# Fitting a minibinder to a TipAS antibiotic-recognition domain

The starting design is a 91-residue helical minibinder that lays its first helix across a largely hydrophobic surface of the target, a TipAS antibiotic-recognition domain-containing protein from Georgenia yuyongxinii. Every structure and outcome here is computed, and none rests on a binding measurement.

Target sequence: MAREVRRPEGLLDRLATAYRGERPQEWPEELRREESDVADRMVRLAELMVAGTPPTDPAAMDAVDWYYRAANQYGGVDTAVFTALGEALAAEDDKRALFDDVVPGLAGYQREAMTAYARTRLAAGGA

Starting binder: SHKWFLIKVSFFLRLLQFVPVLENFNAEALLKTAKEIIEGLKHMGAPEEIIKGFEKIRDDFKDYIKNAGDDKAQKKIAESIAKHSDKLLNL

Modelled complex:
Amino acid sequence: MAREVRRPEGLLDRLATAYRGERPQEWPEELRREESDVADRMVRLAELMVAGTPPTDPAAMDAVDWYYRAANQYGGVDTAVFTALGEALAAEDDKRALFDDVVPGLAGYQREAMTAYARTRLAAGGA
Amino acid sequence: SHKWFLIKVSFFLRLLQFVPVLENFNAEALLKTAKEIIEGLKHMGAPEEIIKGFEKIRDDFKDYIKNAGDDKAQKKIAESIAKHSDKLLNL
Repeated sequence: MAREVRRPEGLLDRLATAYRGERPQEWPEELRREESDVADRMVRLAELMVAGTPPTDPAAMDAVDWYYRAANQYGGVDTAVFTALGEALAAEDDKRALFDDVVPGLAGYQREAMTAYARTRLAAGGA
Repeated sequence: SHKWFLIKVSFFLRLLQFVPVLENFNAEALLKTAKEIIEGLKHMGAPEEIIKGFEKIRDDFKDYIKNAGDDKAQKKIAESIAKHSDKLLNL
């Protein structure tokens, strides 16, 4: 495989490097449950992508609804903010790699699904 | 697996960059999430400078809450939060 231009070492690479293989044995229950929930949601989104489901399909938009609920639990997330959040999560470098490690192209797929969600479900509801 | 925690951290930091443009956001919910991330960072043995960066964000949310009713102070604190989250993203 061709080698890409080396990317700067970012926050997430430094965190992954800091981990030394020890289990986080005393993580709070809430963090463990959230970690499992995130994993399940990423797997679901990846399954839709691999099945060839368009990111504009209602099933793909349903799969990113948890992003909206997670973000808007803090309030103020409208169409523009949610669209920009999806773009930021798909930004280049190590941040995109977290999603694309699940399946190549997942970060872009979820960005498109989040944009479709915002345009279809947030704009229609709130105009 | 720590991949899912790192996704949570990335999601949170990216969301924090929008705090200056969020209206009526729940600062206590954001403070709670910041505390949970700090605890997770400590358990994974993250570099001290990263933990300190999140502790500064936590303290900014505490200050935001203390300044309820002072819109100018809260706006400045919200901009500080976004700046510190950007700094962490680019470490």

Along helix 1, the binder's Trp4, Phe5, Leu6, Ile7, Phe11, Leu15 and Phe18 supply nonpolar contacts, while Lys3 and Lys8 pair with target carboxylates. Helix 2 rests against the target's Tyr74 and its loop at Pro28, and helix 3 reaches the target's Leu11, Arg14 and Leu15.

Each variant is built on the incumbent, the best design so far, and compared with it. Mutations always refer to the binder.

## Helix 1 and its neighbors

The first mutation is p.Leu6Lys, at a leucine that lies against the target's Leu15, Ala16 and Leu98. With this change, predicted affinity slips. The lysine touches the target's Leu12 and Leu98 and forms a salt bridge with Asp13, but the Leu15 and Ala16 contacts go, as does the bridge from binder Glu49 to target Arg14. A new ion pair apparently cannot pay for putting charge in this greasy spot.

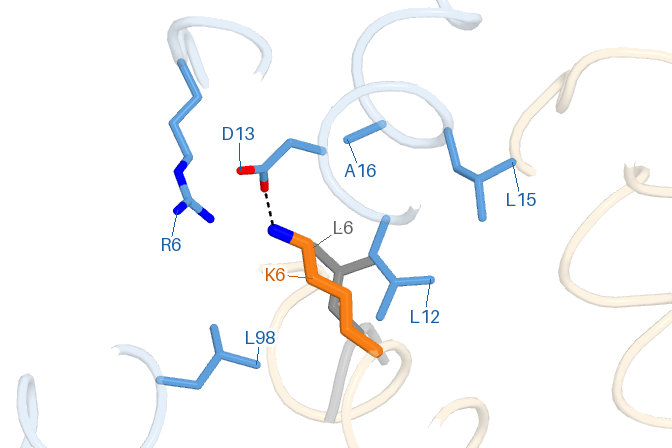
In p.Leu6Lys, the old side chain is gray, the new one orange, and target residues including Leu12, Asp13, Leu15 and Leu98 blue. Here and below, any dashes link polar atoms that lie close in one sampled model; only those that persist from model to model count as bonds in the text.

Next comes p.Lys3Ile/p.Ala29Ser/p.Glu49Arg/p.Leu91Phe. Lys3 and Glu49 form salt bridges with the target's Asp101 and Arg14, Ala29 sits on its Tyr74, and Leu91 grazes the stretch from Glu9 to Arg14. The combination is predicted to be strongly unfavorable for binding, and no reliable pose emerges. Removing both bridging charges and facing one arginine with another could explain this, though no mutation is isolated.

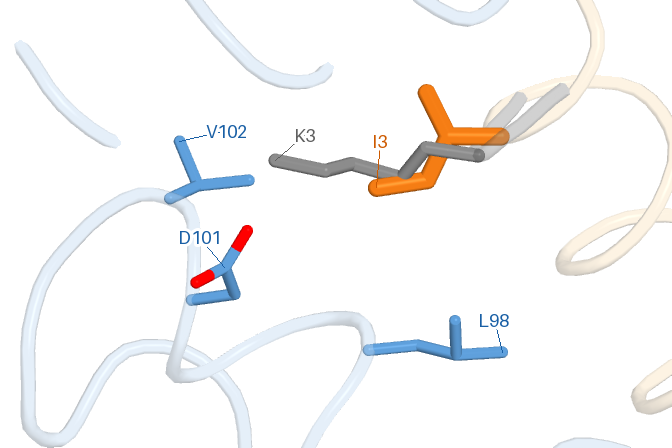
The p.Lys3Ile site, overlaid on the earlier pose, with target Leu98, Asp101 and Val102.

In p.Phe5Met, the outgoing residue rests on the target's Trp27 and hydrogen-bonds through its backbone to Glu35. This variant is modelled as a much weaker binder than the incumbent, and its placement is uncertain. Flexible methionine may be a poor substitute for a flat ring against tryptophan.

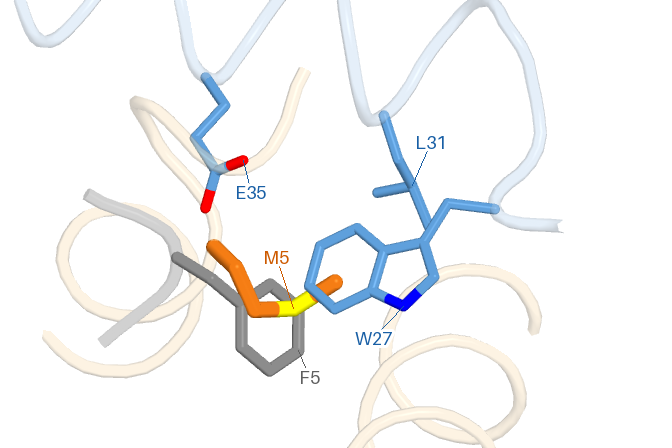
The p.Phe5Met variant on the earlier pose, beside target Trp27, Leu31 and Glu35.

With p.Lys3Tyr/p.Leu6Met, the lysine paired with target Asp101 changes along with the leucine on target Leu15, Ala16 and Leu98. Computed affinity drops. There is no trustworthy pose to inspect, and either the lost charge or the altered packing could be responsible.

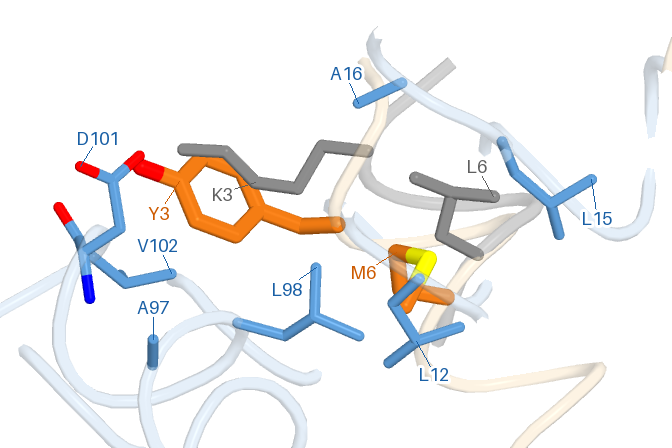
The p.Lys3Tyr/p.Leu6Met variant on the earlier pose, near target Leu15, Leu98 and Asp101.

The pair p.Ile7Leu/p.Leu41Trp alters an isoleucine touching the target's Val38, Leu98 and Phe99, and a helix 2 leucine touching its Leu15. The prediction is unfavorable for binding, with the docking left in doubt. Both positions stay hydrophobic, so shape or bulk is the likelier problem.

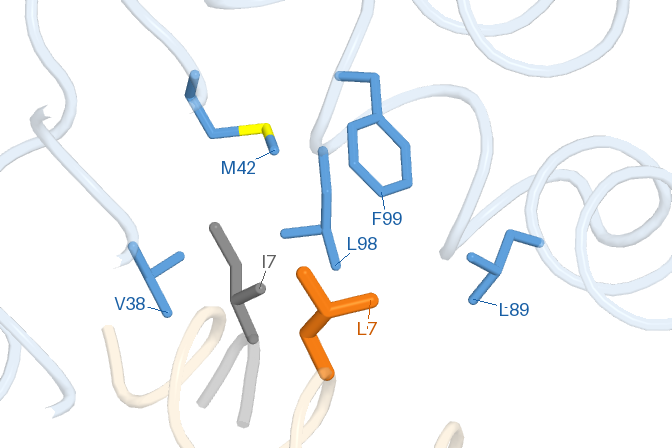
A view of p.Ile7Leu with target Val38, Leu98 and Phe99.

In p.Leu15Gln/p.Glu39Asn, the binder's Leu15 starts out against target Ala71 and Tyr74, and Glu39 against target Pro28. The variant is expected to bind far more weakly than the incumbent and finds no convincing position. Burying a polar amide in place of leucine is a plausible cost, although the second mutation may contribute.

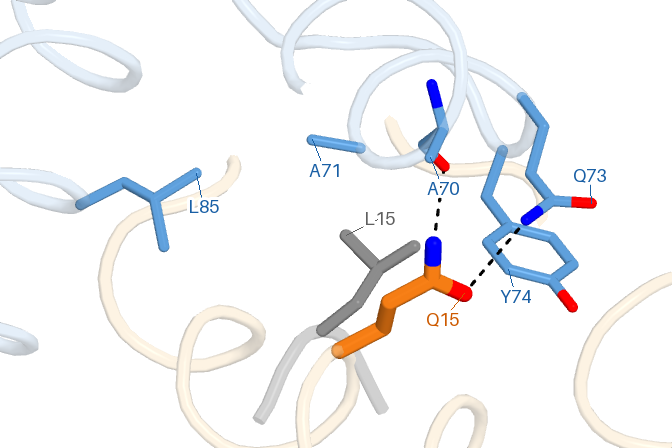
A view of p.Leu15Gln with target Ala71, Tyr74 and Leu85.

The p.Lys3Ile/p.Lys8Ile variant replaces the lysines paired with the target's Asp101 and Glu34. Predicted affinity falls sharply, and the complex is no longer modelled with confidence. Isoleucine cannot complement either carboxylate, which suggests that at least one of these lysines matters.

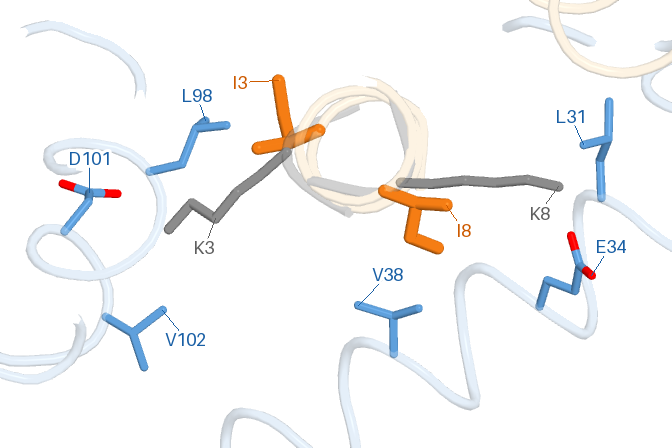
The p.Lys3Ile/p.Lys8Ile variant on the earlier pose, with target Glu34 and Asp101.

## The rim and the far end of helix 1

The mutation p.Leu91Gln changes the binder's last residue, which only brushes the target's Glu9, Gly10, Leu11 and Arg14. It is predicted to be neutral for binding. Glutamine makes similarly glancing contacts, so the position probably contributes little.

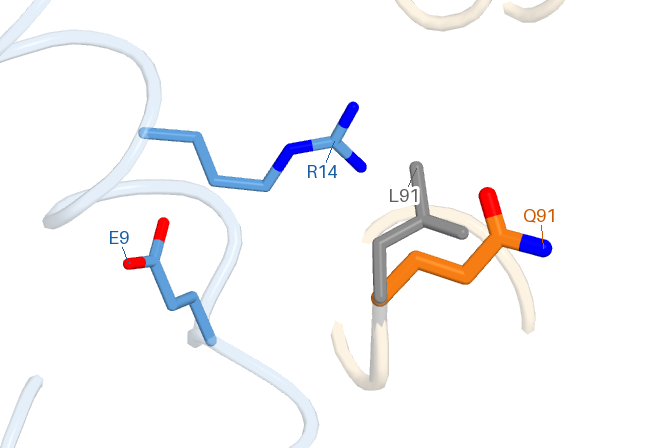
The p.Leu91Gln site beside target Glu9 and Arg14.

Two rings change in p.Phe11Leu/p.Phe18Ala. Phe11 touches the target's Tyr67, Ala70, Ala71 and Leu85, and Phe18 covers its Val81, Ala84 and Leu85. The variant is computed to bind about as well as the incumbent. The new leucine meets target Tyr67, Leu85 and Leu89, while the alanine makes no lasting contact. Fresh hydrogen bonds, from binder Lys3 to target Glu35 and Leu98 and from Trp4 to target Glu34, may offset the lost surface.

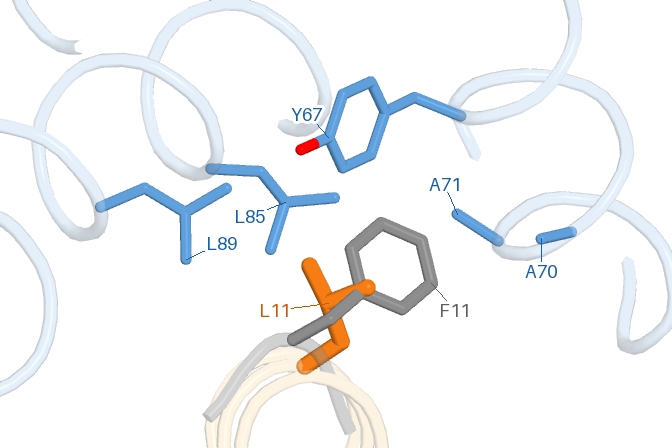
The p.Phe11Leu site among target Tyr67, Ala70, Ala71, Leu85 and Leu89.

In p.Ala46Phe, the original is a loop alanine that just reaches the target's Leu15 and Ala18. Modelled affinity plunges, and no dependable pose remains. A ring may crowd the target or distort the turn between helices 2 and 3. Light contact need not mean spare room.

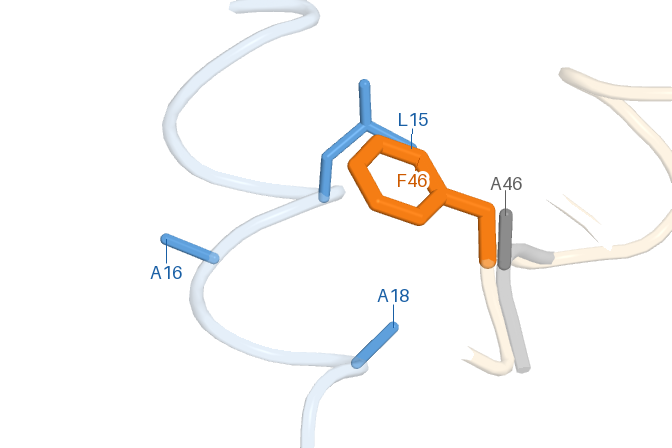
The p.Ala46Phe variant on the earlier pose, near target Leu15, Ala16 and Ala18.

## The target's Val38, Leu11 and Leu85 patches

The variant p.Trp4Phe/p.Leu88Trp changes a tryptophan lying on the target's Glu35, Val38, Ala39, Met42 and Val102, and a helix 4 leucine that skims its Leu11. Together they are predicted to be favorable for binding, and this becomes the incumbent. Phe4 keeps those contacts except Val102, while Trp88 settles on target Leu11. Binder Phe54 joins it there, and Ile50 reaches target Arg14. Better burial of Leu11 is an appealing explanation, but neither mutation is tested alone.

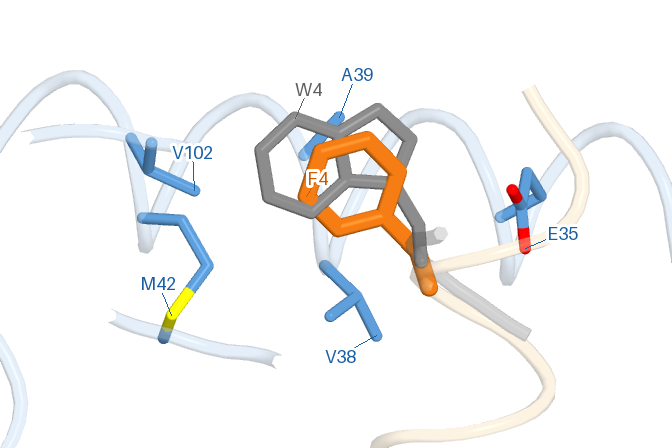
A view of p.Trp4Phe with target Glu35, Val38, Ala39, Met42 and Val102.

Next is p.Arg14Val. This binder arginine lies against the target's Ala88, Leu89 and Lys95, its charge close to the lysine's. The variant is a stronger predicted binder than the incumbent and replaces it. Valine keeps those neighbors and adds target Leu85, so it probably both relieves repulsion and better suits a nonpolar patch.

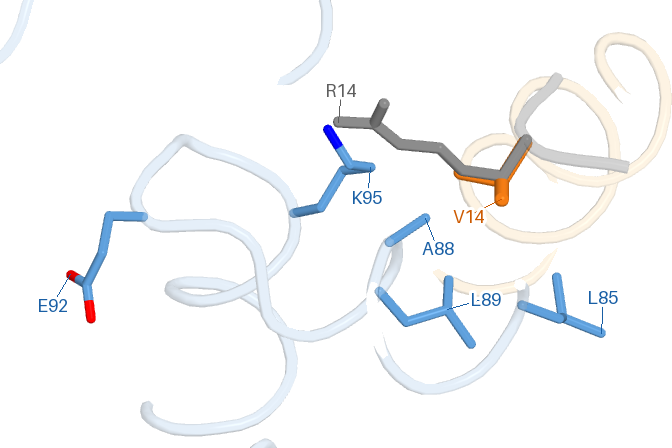
The p.Arg14Val site with target Leu85, Ala88, Leu89 and Lys95.

## Around the target's Trp27 and Leu85

In p.His2Phe, the histidine being replaced hydrogen-bonds to the target's Tyr19 and Glu35 and touches its Trp27. Computed affinity is preserved, and the incumbent stays. Phenylalanine rests on target Leu15, Ala16, Tyr19 and Trp27, seemingly trading hydrogen bonds for packing of similar value.

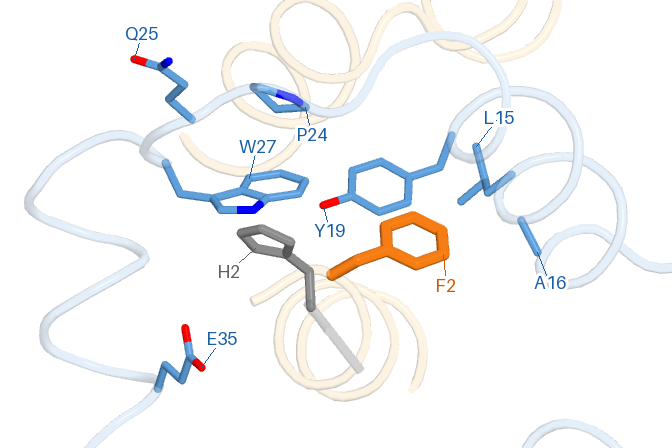
A view of p.His2Phe with target Leu15, Ala16, Tyr19, Trp27 and Glu35.

The variant p.Phe11Met/p.Val14Ile/p.Glu39Lys/p.His43Phe spans two helices. Phe11 and Val14 lie on either side of the target's Leu85, toward Tyr67 and Lys95 respectively. Glu39 touches target Pro28 and Leu31, and His43 touches Trp27 and Pro28. The set is predicted to be strongly favorable for binding and is carried forward.

Met11 now contacts target Tyr67, Leu85 and Leu89, and Ile14 covers Leu85, Ala88 and Leu89. Lys39 forms a salt bridge with target Glu30, while Phe43 spreads along the target loop from Gln25 to Pro28. Binder Lys3 exchanges its Asp101 bridge for a hydrogen bond to the backbone of target Leu98. Closer nonpolar fit and the new ion pair could both help, but the credit cannot be divided.

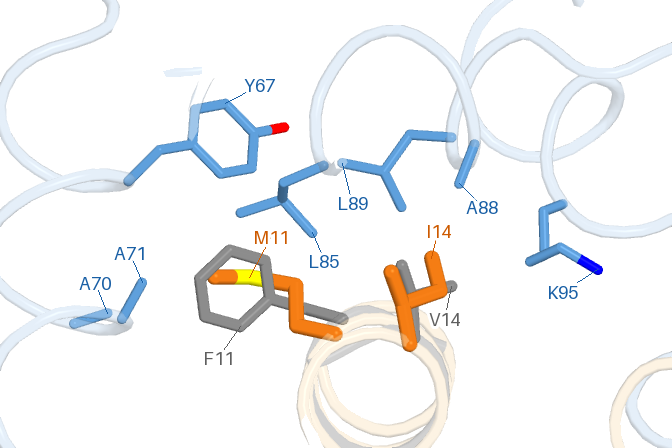
The p.Phe11Met and p.Val14Ile sites with target Tyr67, Leu85, Ala88 and Leu89.

The mutation p.Phe43Pro removes the ring lying along that Gln25 to Pro28 loop. This variant is modelled as equivalent in binding to the incumbent, which stays. Proline touches only target Glu26, and contacts shift elsewhere, with binder His2 regaining its hydrogen bond to Tyr19 while Phe54 and Trp88 leave target Leu11. The ring at 43 looks dispensable, though the contacts do not explain why so much change evens out.

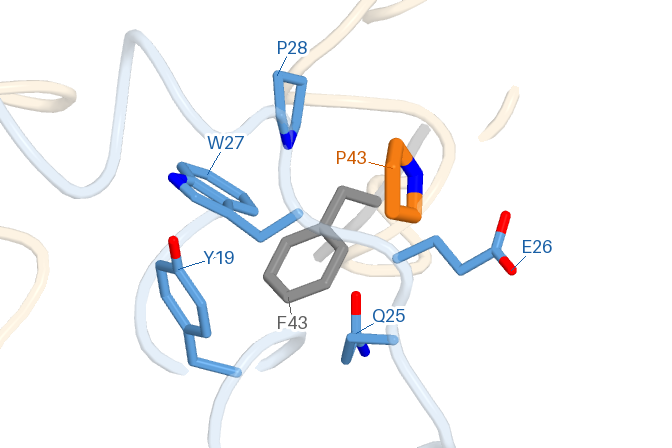
The p.Phe43Pro site beside target Gln25, Glu26, Trp27 and Pro28.

With p.Ile14Val/p.Phe43His, the isoleucine on target Leu85, Ala88 and Leu89 and the phenylalanine on the Trp27 loop both return to earlier identities. Expected affinity slips. Valine loses target Leu89, and histidine covers less of the loop despite hydrogen-bonding to Trp27. Since proline is tolerated at 43, the shorter side chain at 14 is the likelier cause, though this is not isolated.

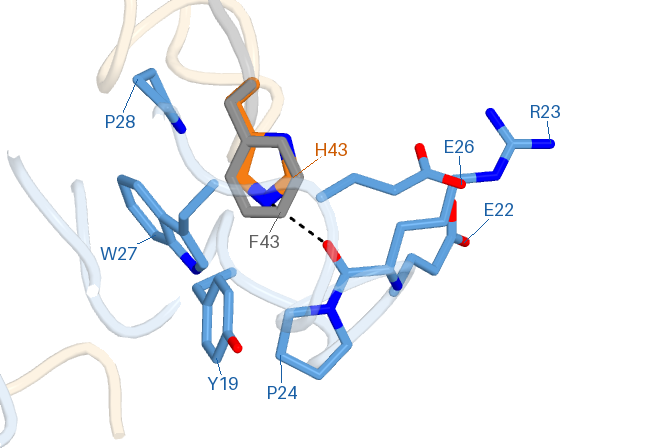
The p.Phe43His site with target Glu26, Trp27 and Pro28.

## The binder's ends and the Lys95 edge

By the time of p.Leu91Met, the terminal leucine rests on the target's Leu11 and Arg14. The swap is computed to be neutral for binding and is not kept. Methionine makes the same contacts, consistent with an undemanding edge position.

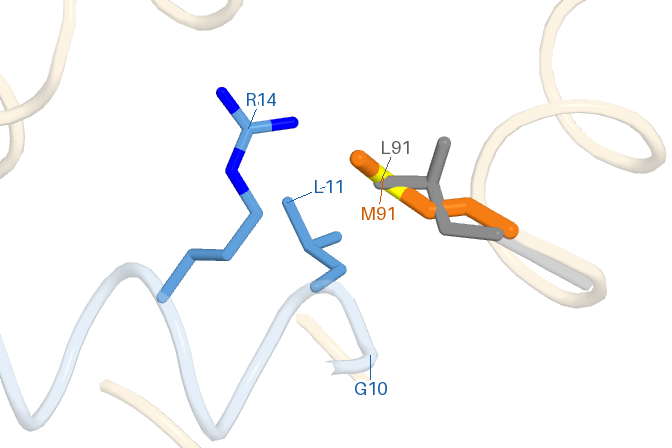
A view of p.Leu91Met with target Gly10, Leu11 and Arg14.

Near the other terminus, p.Phe4Leu replaces a ring that sits on the target's Glu34, Glu35 and Val38. The variant is a weaker predicted binder than the incumbent. Leucine retains Glu35 and Val38 but loses Glu34, suggesting that the site prefers the broad face that phenylalanine or tryptophan offers.

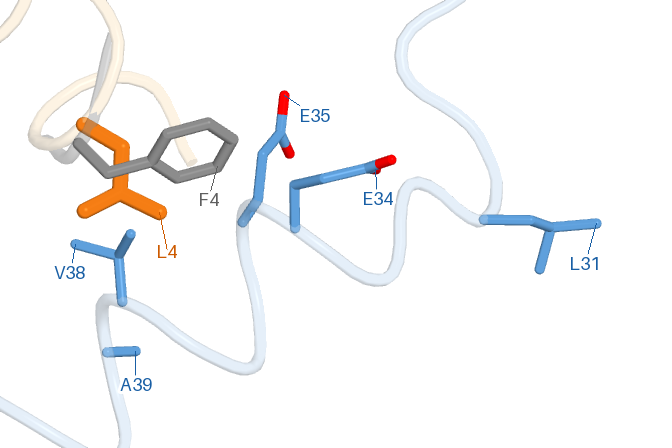
The p.Phe4Leu site with target Glu34, Glu35 and Val38.

In p.Ile14Glu/p.Phe43Tyr, the outgoing residues again cover the target's Leu85, Ala88 and Leu89 and its Gln25 to Pro28 loop. Predicted affinity declines. Glutamate forms a salt bridge with target Lys95 but keeps only Ala88 from the nonpolar patch, and tyrosine touches just Glu26 and Trp27. The ion pair probably fails to replace the lost packing, although tyrosine may share the cost.

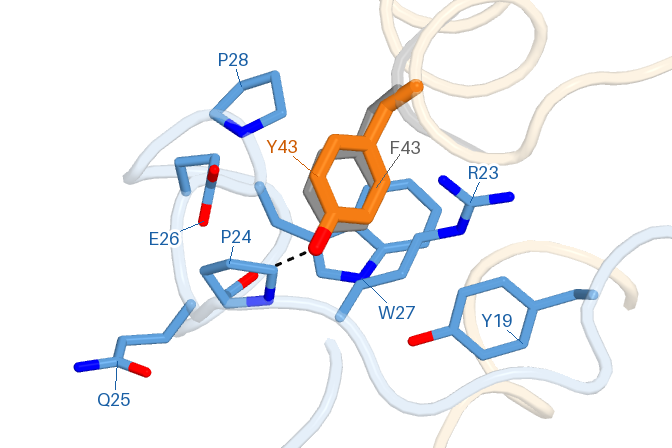
The p.Phe43Tyr site with target Gln25, Glu26, Trp27 and Pro28.

## The interface as a whole

The best design overall is the incumbent established by p.Phe11Met/p.Val14Ile/p.Glu39Lys/p.His43Phe. Relative to the start, it carries p.Trp4Phe/p.Phe11Met/p.Arg14Ile/p.Glu39Lys/p.His43Phe/p.Leu88Trp. It is predicted to bind far more strongly, with a confidently modelled interface.

Final binder: SHKFFLIKVSMFLILLQFVPVLENFNAEALLKTAKEIIKGLKFMGAPEEIIKGFEKIRDDFKDYIKNAGDDKAQKKIAESIAKHSDKWLNL

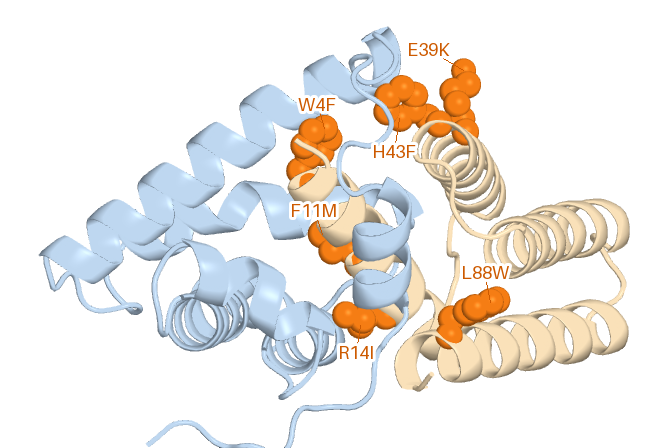
The final complex, with the target pale blue, the binder pale orange and side chains that differ from the start as orange spheres.

The predictions favor a hydrophobic face on binder helix 1. The clearest preferences are an aromatic ring at 4 against target Val38, phenylalanine at 5 against Trp27, leucine at 6 near Leu15 and Leu98, and a branched nonpolar residue at 14 over Leu85, Ala88 and Leu89. Evidence from combined mutations also supports keeping binder Ile7 and Leu15, using methionine at 11, and covering target Leu11 with Trp88.

Around that face, the models favor lysines at binder positions 3, 8 and 39, near the target's Asp101, Glu34 and Glu30, and Glu49 opposite its Arg14, though none is tested alone. Positions 2, 43 and 91 allow some latitude. The predictions argue against bulk at 46 and against charge at 6 or 14, even where that charge gains a salt bridge.